# A minibinder against a Cytophagales uridine/cytidine kinase

The target was a uridine/cytidine kinase from Cytophagales, possibly a single domain of the protein. The site lay near its C-terminus, where a strand runs through a loop into a helix.

Target sequence: METPFIVGITGGSGSGKTTFIENLTKLIGDENICTVSQDNYYIEKDKQPEDAKGIKNFDTPYSIDLEKFYQDLQKLKNGEDVHIQEYTFNNAAAKPKMLTFTPKKVIILEGIFVFHDPRVFDIIDLKLFIEAKAHLKLSRRIKRDNVERGYDINDVLYRYENHVMPAYENYIKPHKENVDIIVRNDRNFDIALDVVKTFLHQKI

Starting binder, 76 residues: MKPNEETELVFRYPTKDGKGERILRIKYRYDSKRDVIDASIEIQGEDIEFIMRKDVGFELFEAALAIVLRRIERGE

Predicted structure:
Amino acid sequence: METPFIVGITGGSGSGKTTFIENLTKLIGDENICTVSQDNYYIEKDKQPEDAKGIKNFDTPYSIDLEKFYQDLQKLKNGEDVHIQEYTFNNAAAKPKMLTFTPKKVIILEGIFVFHDPRVFDIIDLKLFIEAKAHLKLSRRIKRDNVERGYDINDVLYRYENHVMPAYENYIKPHKENVDIIVRNDRNFDIALDVVKTFLHQKI
Amino acid sequence: MKPNEETELVFRYPTKDGKGERILRIKYRYDSKRDVIDASIEIQGEDIEFIMRKDVGFELFEAALAIVLRRIERGE
Repeated sequence: METPFIVGITGGSGSGKTTFIENLTKLIGDENICTVSQDNYYIEKDKQPEDAKGIKNFDTPYSIDLEKFYQDLQKLKNGEDVHIQEYTFNNAAAKPKMLTFTPKKVIILEGIFVFHDPRVFDIIDLKLFIEAKAHLKLSRRIKRDNVERGYDINDVLYRYENHVMPAYENYIKPHKENVDIIVRNDRNFDIALDVVKTFLHQKI
Repeated sequence: MKPNEETELVFRYPTKDGKGERILRIKYRYDSKRDVIDASIEIQGEDIEFIMRKDVGFELFEAALAIVLRRIERGE
């Protein structure tokens, strides 16, 4: 198998990364794309950094097992399958699945911190930044976490203001100047999706 | 191309139904500090920004232009 083409996709929480990837995968075909979400690489909850009030902050690069993510990427590049347990944020009601990432012609690396490790950044062939207006990102996060997942609204807002926003400004936004394409998702991303699909078809 | 000078191309074309007008804006600039070309294409608030520092960036921009030209042809 030829060396896989590696796509990195980042953007702040609520920017629409997951939807973009889902639509792209439908257009290219599941058989051609392996998606590796960095969300499965969080360290154990008890080891997570804490903010000044002692609340676990999952929104730092240090909340991620960056070494394991890099090593697993190297395995995928070498044609090896990767097996990892789904991360459930210590939810006792969750039944975590074993995930298998199989090398394919295109590997999508996705995460808010996917560009943080220079070793990973330097091997990504195509770098995307999904951007949306701040009020849209907040609205989408409330819908997901409070309305759909039932988390307390005060906790959602606290974490957004004290964890999510500082992470975006300090660790995510600075990469915007170093990516290949910035996809604005304020209304839709149809043209950008078609561009990336067209480009990737030439690589597979 | 002069470093750090932005070039803007503006195209106006009728919608397919003939009741309106679309505006296509293409901007680009050589950023001498990063040694790259920043480019963007905008139609009615759908923005795509490119940073063309490698062959991949130019290929993306070519694909974007082809798709945009097709939308113009269709009045979309």

All structures and outcomes described here were computed, and none rests on a measurement.

In the starting model, the binder's fourth strand paired with the target around Ile181 and Ile182. Its helix lay against target Ile191, Val195 and Phe199, a nonpolar surface bordered by Asp194 and Lys203. Each step made one change to the best design so far and was compared with that design.

## The helix and the turn before the fourth strand

Changing isoleucine 67 to glycine produced much weaker predicted binding. In the binder's helix, Ile67 had rested against target Asp194 and Val195, while the variant could not be placed reliably on the target. Glycine removes the packing side chain and tends to destabilize helices, and either effect could have contributed.

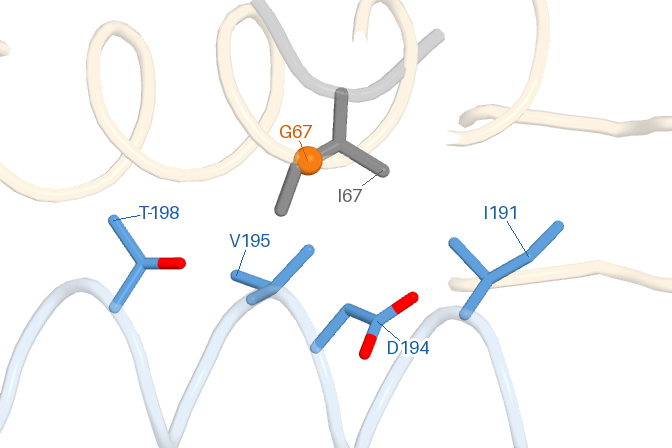
Isoleucine 67 to glycine, with the old side chain in gray, the new residue in orange and target Ile191, Asp194, Val195 and Thr198 in blue. Throughout, dashed lines are the polar contacts of just the one model drawn; the text follows the consensus of the predictions, so the two can differ.

For the glutamate 59 to isoleucine variant, predicted binding deteriorated. Glu59, earlier in the same helix, had touched target Phe199 and formed a salt bridge with Lys203. The variant had no dependable pose to inspect, but isoleucine cannot pair with a lysine's charge, so the lost bridge was a plausible cause.

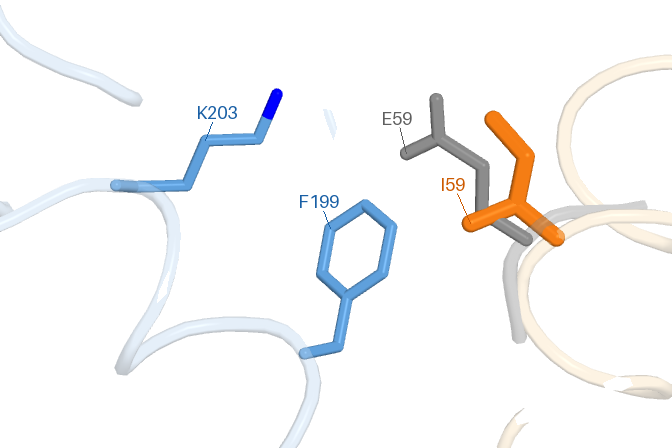
Glutamate 59 to isoleucine, beside target Phe199 and Lys203.

In modelled binding, the glycine 45 to glutamate variant was severely impaired. Gly45 sat in the turn before the binder's fourth strand and made no lasting target contact, and the variant's placement was uncertain. Contacts did not explain the loss, although the turn may need a backbone shape that glycine adopts most easily.

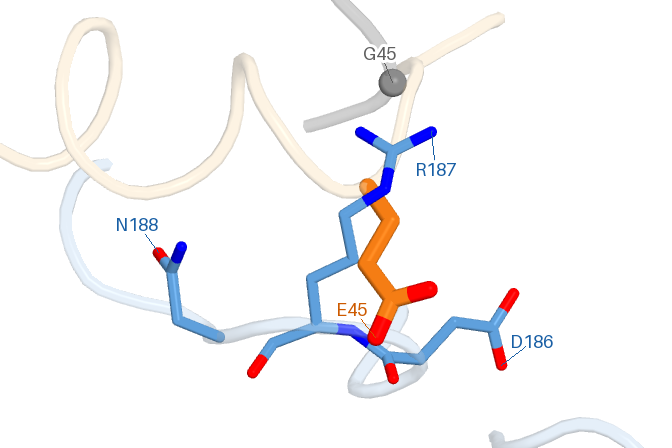
Glycine 45 to glutamate, with the variant laid onto the earlier design's pose near target Asp186, Arg187 and Asn188.

Changing alanine 64 to tyrosine was predicted to make the design bind far worse. Ala64 had packed from the binder's helix onto target Val195, and no convincing complex emerged with tyrosine. The helices probably lay too close there to admit a ring. The starting sequence remained the best design so far.

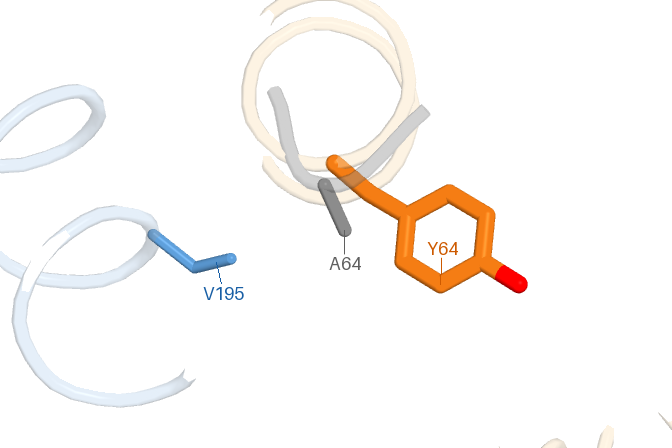
Alanine 64 to tyrosine, opposite target Val195.

## A flanking loop and the third strand

What the change of arginine 34 to glutamine produced was tighter predicted binding. From a binder loop, Arg34 had hydrogen-bonded to the backbone of target Glu177, a residue that glutamine only grazed. Elsewhere, binder Glu46 traded its hydrogen bond to target Asn188 for bonds to the backbone of Asp190 and Ile191, and it gained packing against Asp190. The benefit may have come from that rearrangement, since the local contact offered no explanation. Gln34 was carried forward.

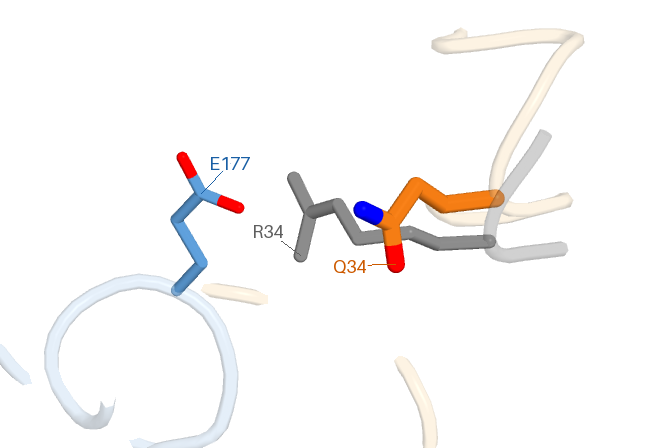
Arginine 34 to glutamine, near target Glu177.

For the isoleucine 43 to tyrosine variant, computed binding improved greatly. In the best design so far, Ile43 on the binder's third strand scarcely reached target Ile191. Tyrosine packed against it, and binder Val68 gained contact with the same residue. The larger side chain probably helped enclose this nonpolar group between the binder's sheet and helix. Tyr43 was kept alongside Gln34.

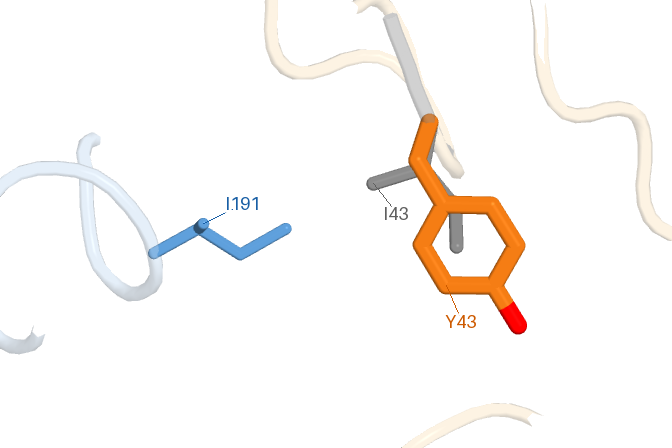
Isoleucine 43 to tyrosine, beside target Ile191.

## The pairing strand, its adjoining loop and the helix

In predicted binding, the isoleucine 67 to serine variant was impaired. Serine hydrogen-bonded to target Asp194 but gave up the packing against Asp194 and Val195. Binder Ala64 also lost contact with target Val195, as did binder Val56 with target Asp180. Together with the glycine result, this suggested a need for nonpolar bulk at position 67, and Ile67 stayed.

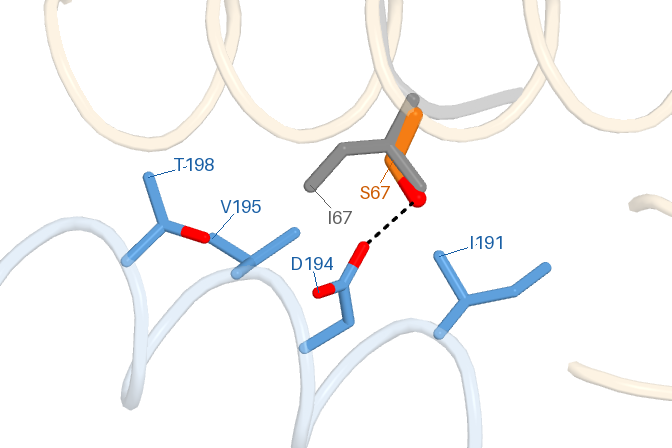
Isoleucine 67 to serine, with target Ile191, Asp194, Val195 and Thr198.

Changing glutamate 46 to asparagine made little difference to predicted binding. At the start of the binder's fourth strand, Glu46 had packed against target Phe189, Asp190 and Ile191 and hydrogen-bonded to the backbone of Asp190, Ile191 and Ala192. These last three begin the target's helix, where exposed backbone amides commonly welcome an acceptor. Asparagine kept the backbone bonds to Asp190 and Ile191 and added bonds to Asn188 and Asp190, while binder Arg71 gained a salt bridge with Asp190. The two networks appeared comparable, and Glu46 was retained.

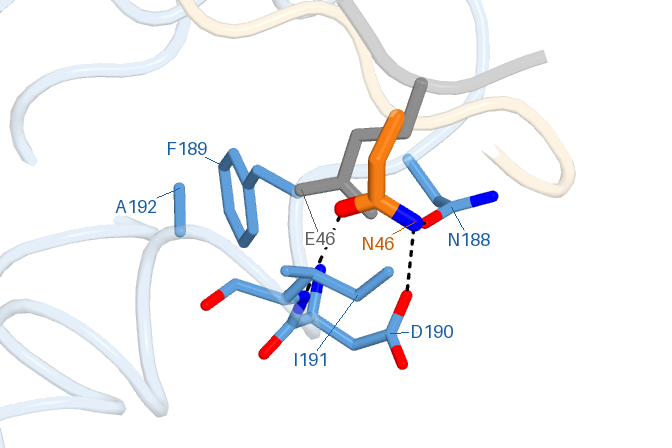
Glutamate 46 to asparagine, alongside target Asn188 through Ala192.

The change of arginine 53 to asparagine produced weaker computed binding. Arg53, in the binder loop after the fourth strand, had only brushed target Glu177 and Asn178, and asparagine made no persistent contact. Such faint contacts explained little, though a positive charge may have suited this acidic stretch of the target. The change was not kept.

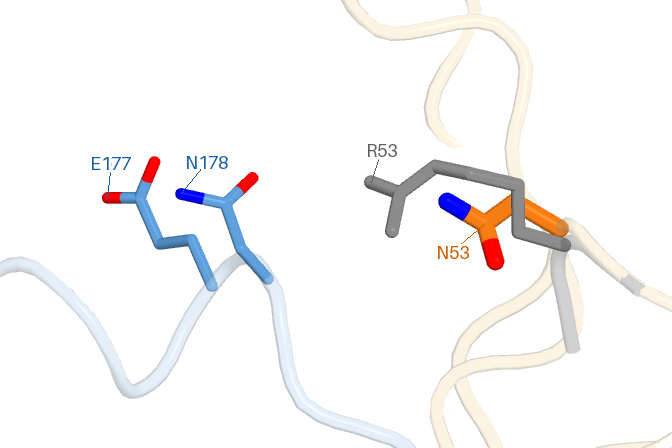
Arginine 53 to asparagine, near target Glu177 and Asn178.

For the aspartate 47 to methionine variant, predicted binding stayed about the same. Both residues lay against target Arg184 and shared a backbone hydrogen bond with it, so strand pairing probably mattered more here than charge. Other contacts shifted at no evident net cost, including the loss of binder Glu46's bond to target Ala192. Asp47 remained.

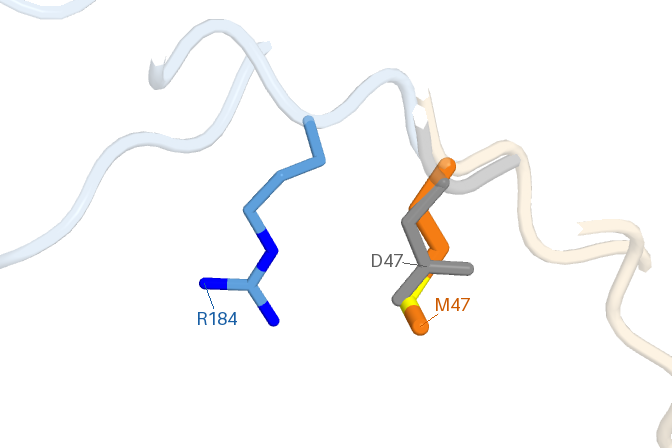
Aspartate 47 to methionine, beside target Arg184.

As for modelled binding, the glutamate 46 to serine variant was essentially unchanged. Of glutamate's contacts, serine preserved only those with target Ile191, both the packing and the bond to its backbone. A new hydrogen bond from the backbone of binder Gln44 to target Asn188, and a salt bridge from binder Lys54 to target Asp180, may have compensated. Serine was not adopted.

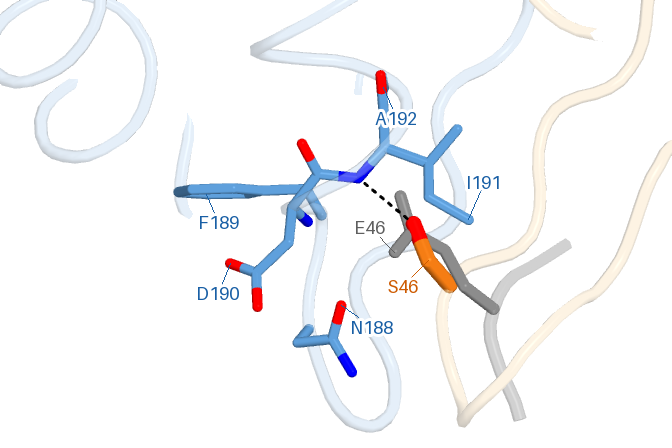
Glutamate 46 to serine, alongside target Asn188 through Ala192.

Changing arginine 71 to proline made the design bind worse in the predictions. Late in the binder's helix, Arg71 had lain against target Ile191 and formed a salt bridge with Asp194. Proline maintained neither interaction and, lacking a backbone amide hydrogen, may also have disturbed the helix. Arg71 stayed.

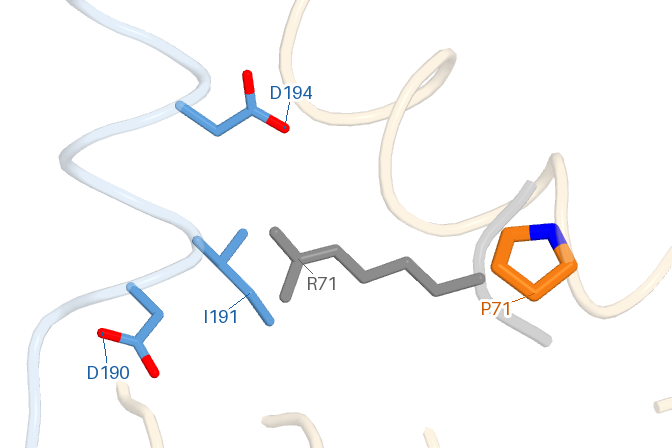
Arginine 71 to proline, with target Asp190, Ile191 and Asp194.

What the change of glutamate 46 to glycine produced was far weaker predicted binding. The network at the start of the target's helix gave way to a faint touch on Asn188. Binder Ile48 and Phe50 also lost their packing on target Ile181, and binder Val56 lost contact with target Asp180. Since asparagine and serine had been tolerated, the position probably needed a side chain able to hydrogen-bond, or a backbone less flexible than glycine's. The change was set aside.

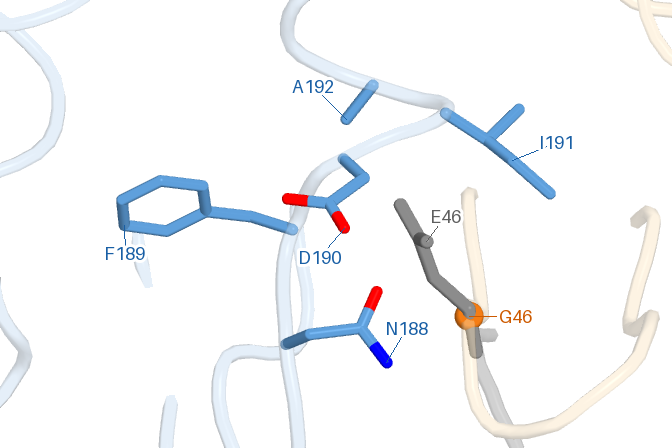
Glutamate 46 to glycine, alongside target Asn188 through Ala192.

For the isoleucine 51 to tyrosine variant, computed binding declined. At the end of the binder's fourth strand, tyrosine preserved the packing on target Glu177 and Val179 and the backbone bond with Asp180. It also reached target Ile182, while binder Arg53 gained a bond to the backbone of target Asn178. The contacts therefore did not account for the decline, and Ile51 was retained.

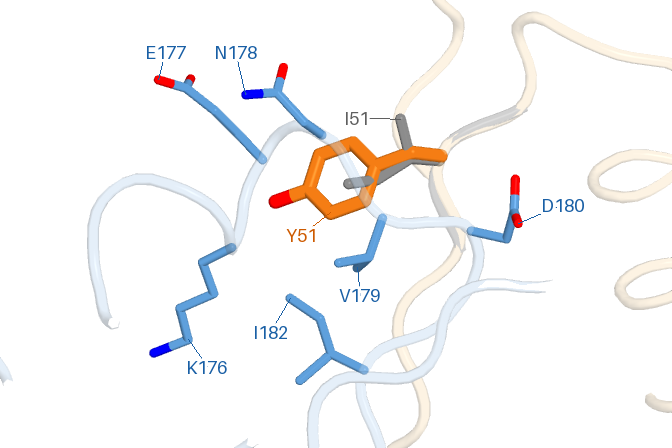
Isoleucine 51 to tyrosine, with target Lys176 through Asp180 and Ile182.

## The middle of the helix and the sheet

In predicted binding, the alanine 63 to isoleucine variant was improved. From the binder's helix, Ala63 had hardly reached target Val195, whereas isoleucine packed against Val195, Thr198 and Phe199. It probably filled spare room over this largely nonpolar surface, room that neighbouring position 64 seemed to lack for tyrosine. Ile63 joined the best design so far.

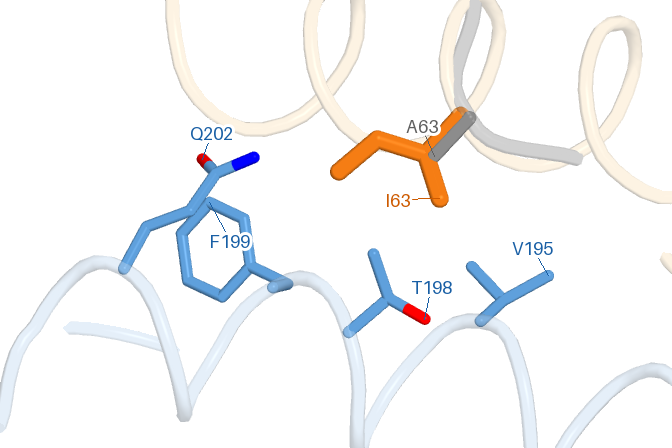
Alanine 63 to isoleucine, facing target Val195, Thr198, Phe199 and Gln202.

Changing lysine 27 to arginine left the design binding much as before in the model. Neither residue made sustained contact with the target from the binder's second strand, and the positive charge was conserved. Lys27 stayed.

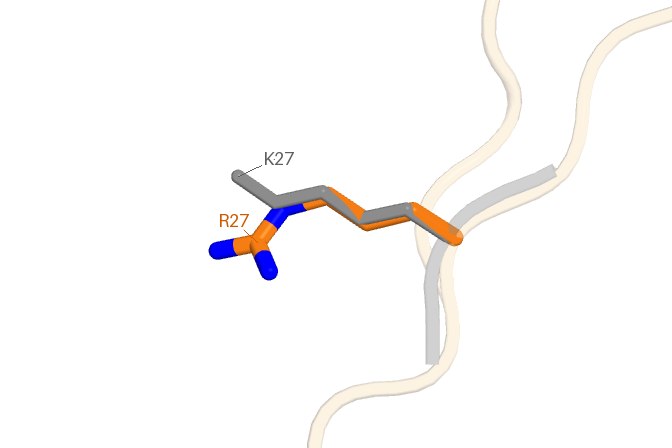
Lysine 27 to arginine, with no target residue near enough to be drawn.

Glutamate 46 to asparagine, now made with Ile63 present, produced essentially unaltered predicted binding. Asparagine again kept the bonds to the backbone of target Asp190 and Ile191, lost the one to Ala192 and added bonds to Asn188 and Asp190. The salt bridge between binder Arg71 and target Asp190 also reappeared. The exchange seemed even, and the step was not carried forward.

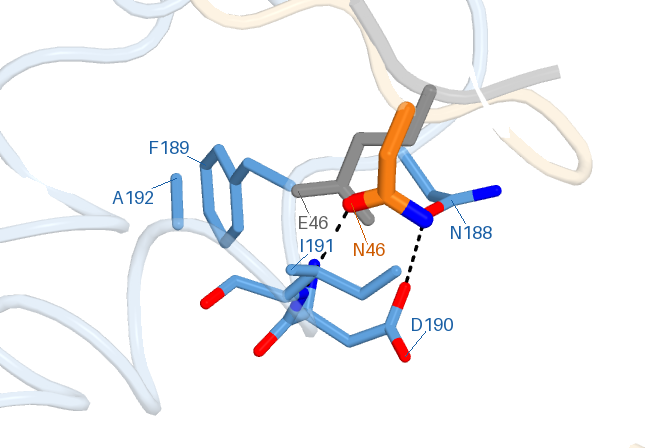
Glutamate 46 to asparagine in the Ile63 design, alongside target Asn188 through Ala192.

For the phenylalanine 50 to valine variant, modelled binding deteriorated. Both side chains touched target Ile181 from the fourth strand, but with valine, binder Ile48 no longer did. Binder Glu46 lost its contacts with target Phe189 and Ala192 and came near the like charge of Asp190. The smaller residue may have altered how the strand sat, at a cost that a new salt bridge from binder Asp47 to target Arg184 did not offset. Phe50 was kept.

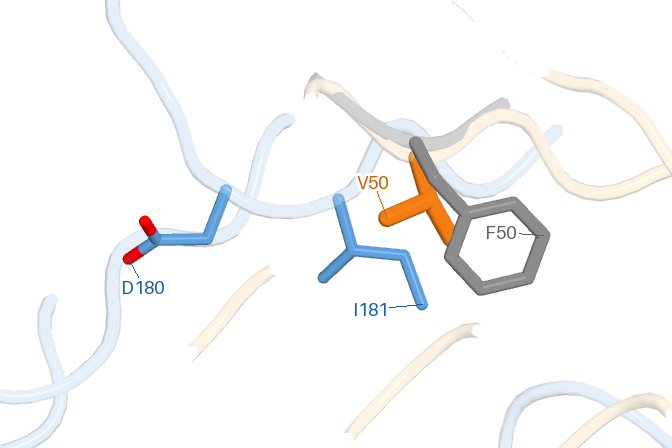
Phenylalanine 50 to valine, beside target Asp180 and Ile181.

## The interface as a whole

The best design overall combined arginine 34 to glutamine, isoleucine 43 to tyrosine and alanine 63 to isoleucine. It was predicted to bind far better than the start, and its interface was modelled with confidence.

Final sequence: MKPNEETELVFRYPTKDGKGERILRIKYRYDSKQDVIDASIEYQGEDIEFIMRKDVGFELFEIALAIVLRRIERGE

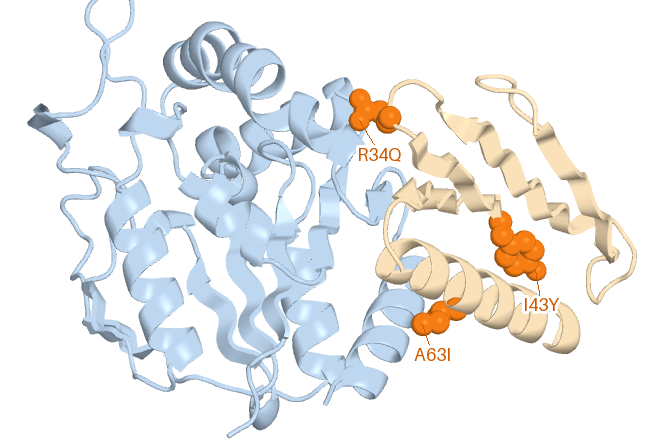
The final complex, with the target in pale blue, the binder in pale orange and the side chains that differ from the start as orange spheres.

The predictions favored a binder strand whose backbone at positions 47, 49 and 51 paired with target Arg184, Ile182 and Asp180. Along it, Ile48 and a bulky Phe50 covered target Ile181, and position 47 accepted aspartate or methionine. Position 46 called for a polar side chain that could bond to the start of the target's helix, with glutamate, asparagine and serine faring alike.

They also favored nonpolar cover along that helix. Binder Tyr43, Ile48 and Val68 gathered around target Ile191, while Ile63, a small Ala64 and Ile67 met Val195, and Leu60 and Ile63 reached Phe199. At the margins, binder Glu59 and Arg71 complemented the charges of target Lys203 and Asp194. In the binder's loops, Gln34, Gly45 and Arg53 were each preferred to the one alternative compared, for less certain reasons.

The changes most strongly disfavored were glycine at binder position 46 or 67, glutamate at 45 and tyrosine at 64. The predictions also argued against serine at 67, valine at 50, tyrosine at 51, and replacing the helix's charged residues with isoleucine at 59 or proline at 71.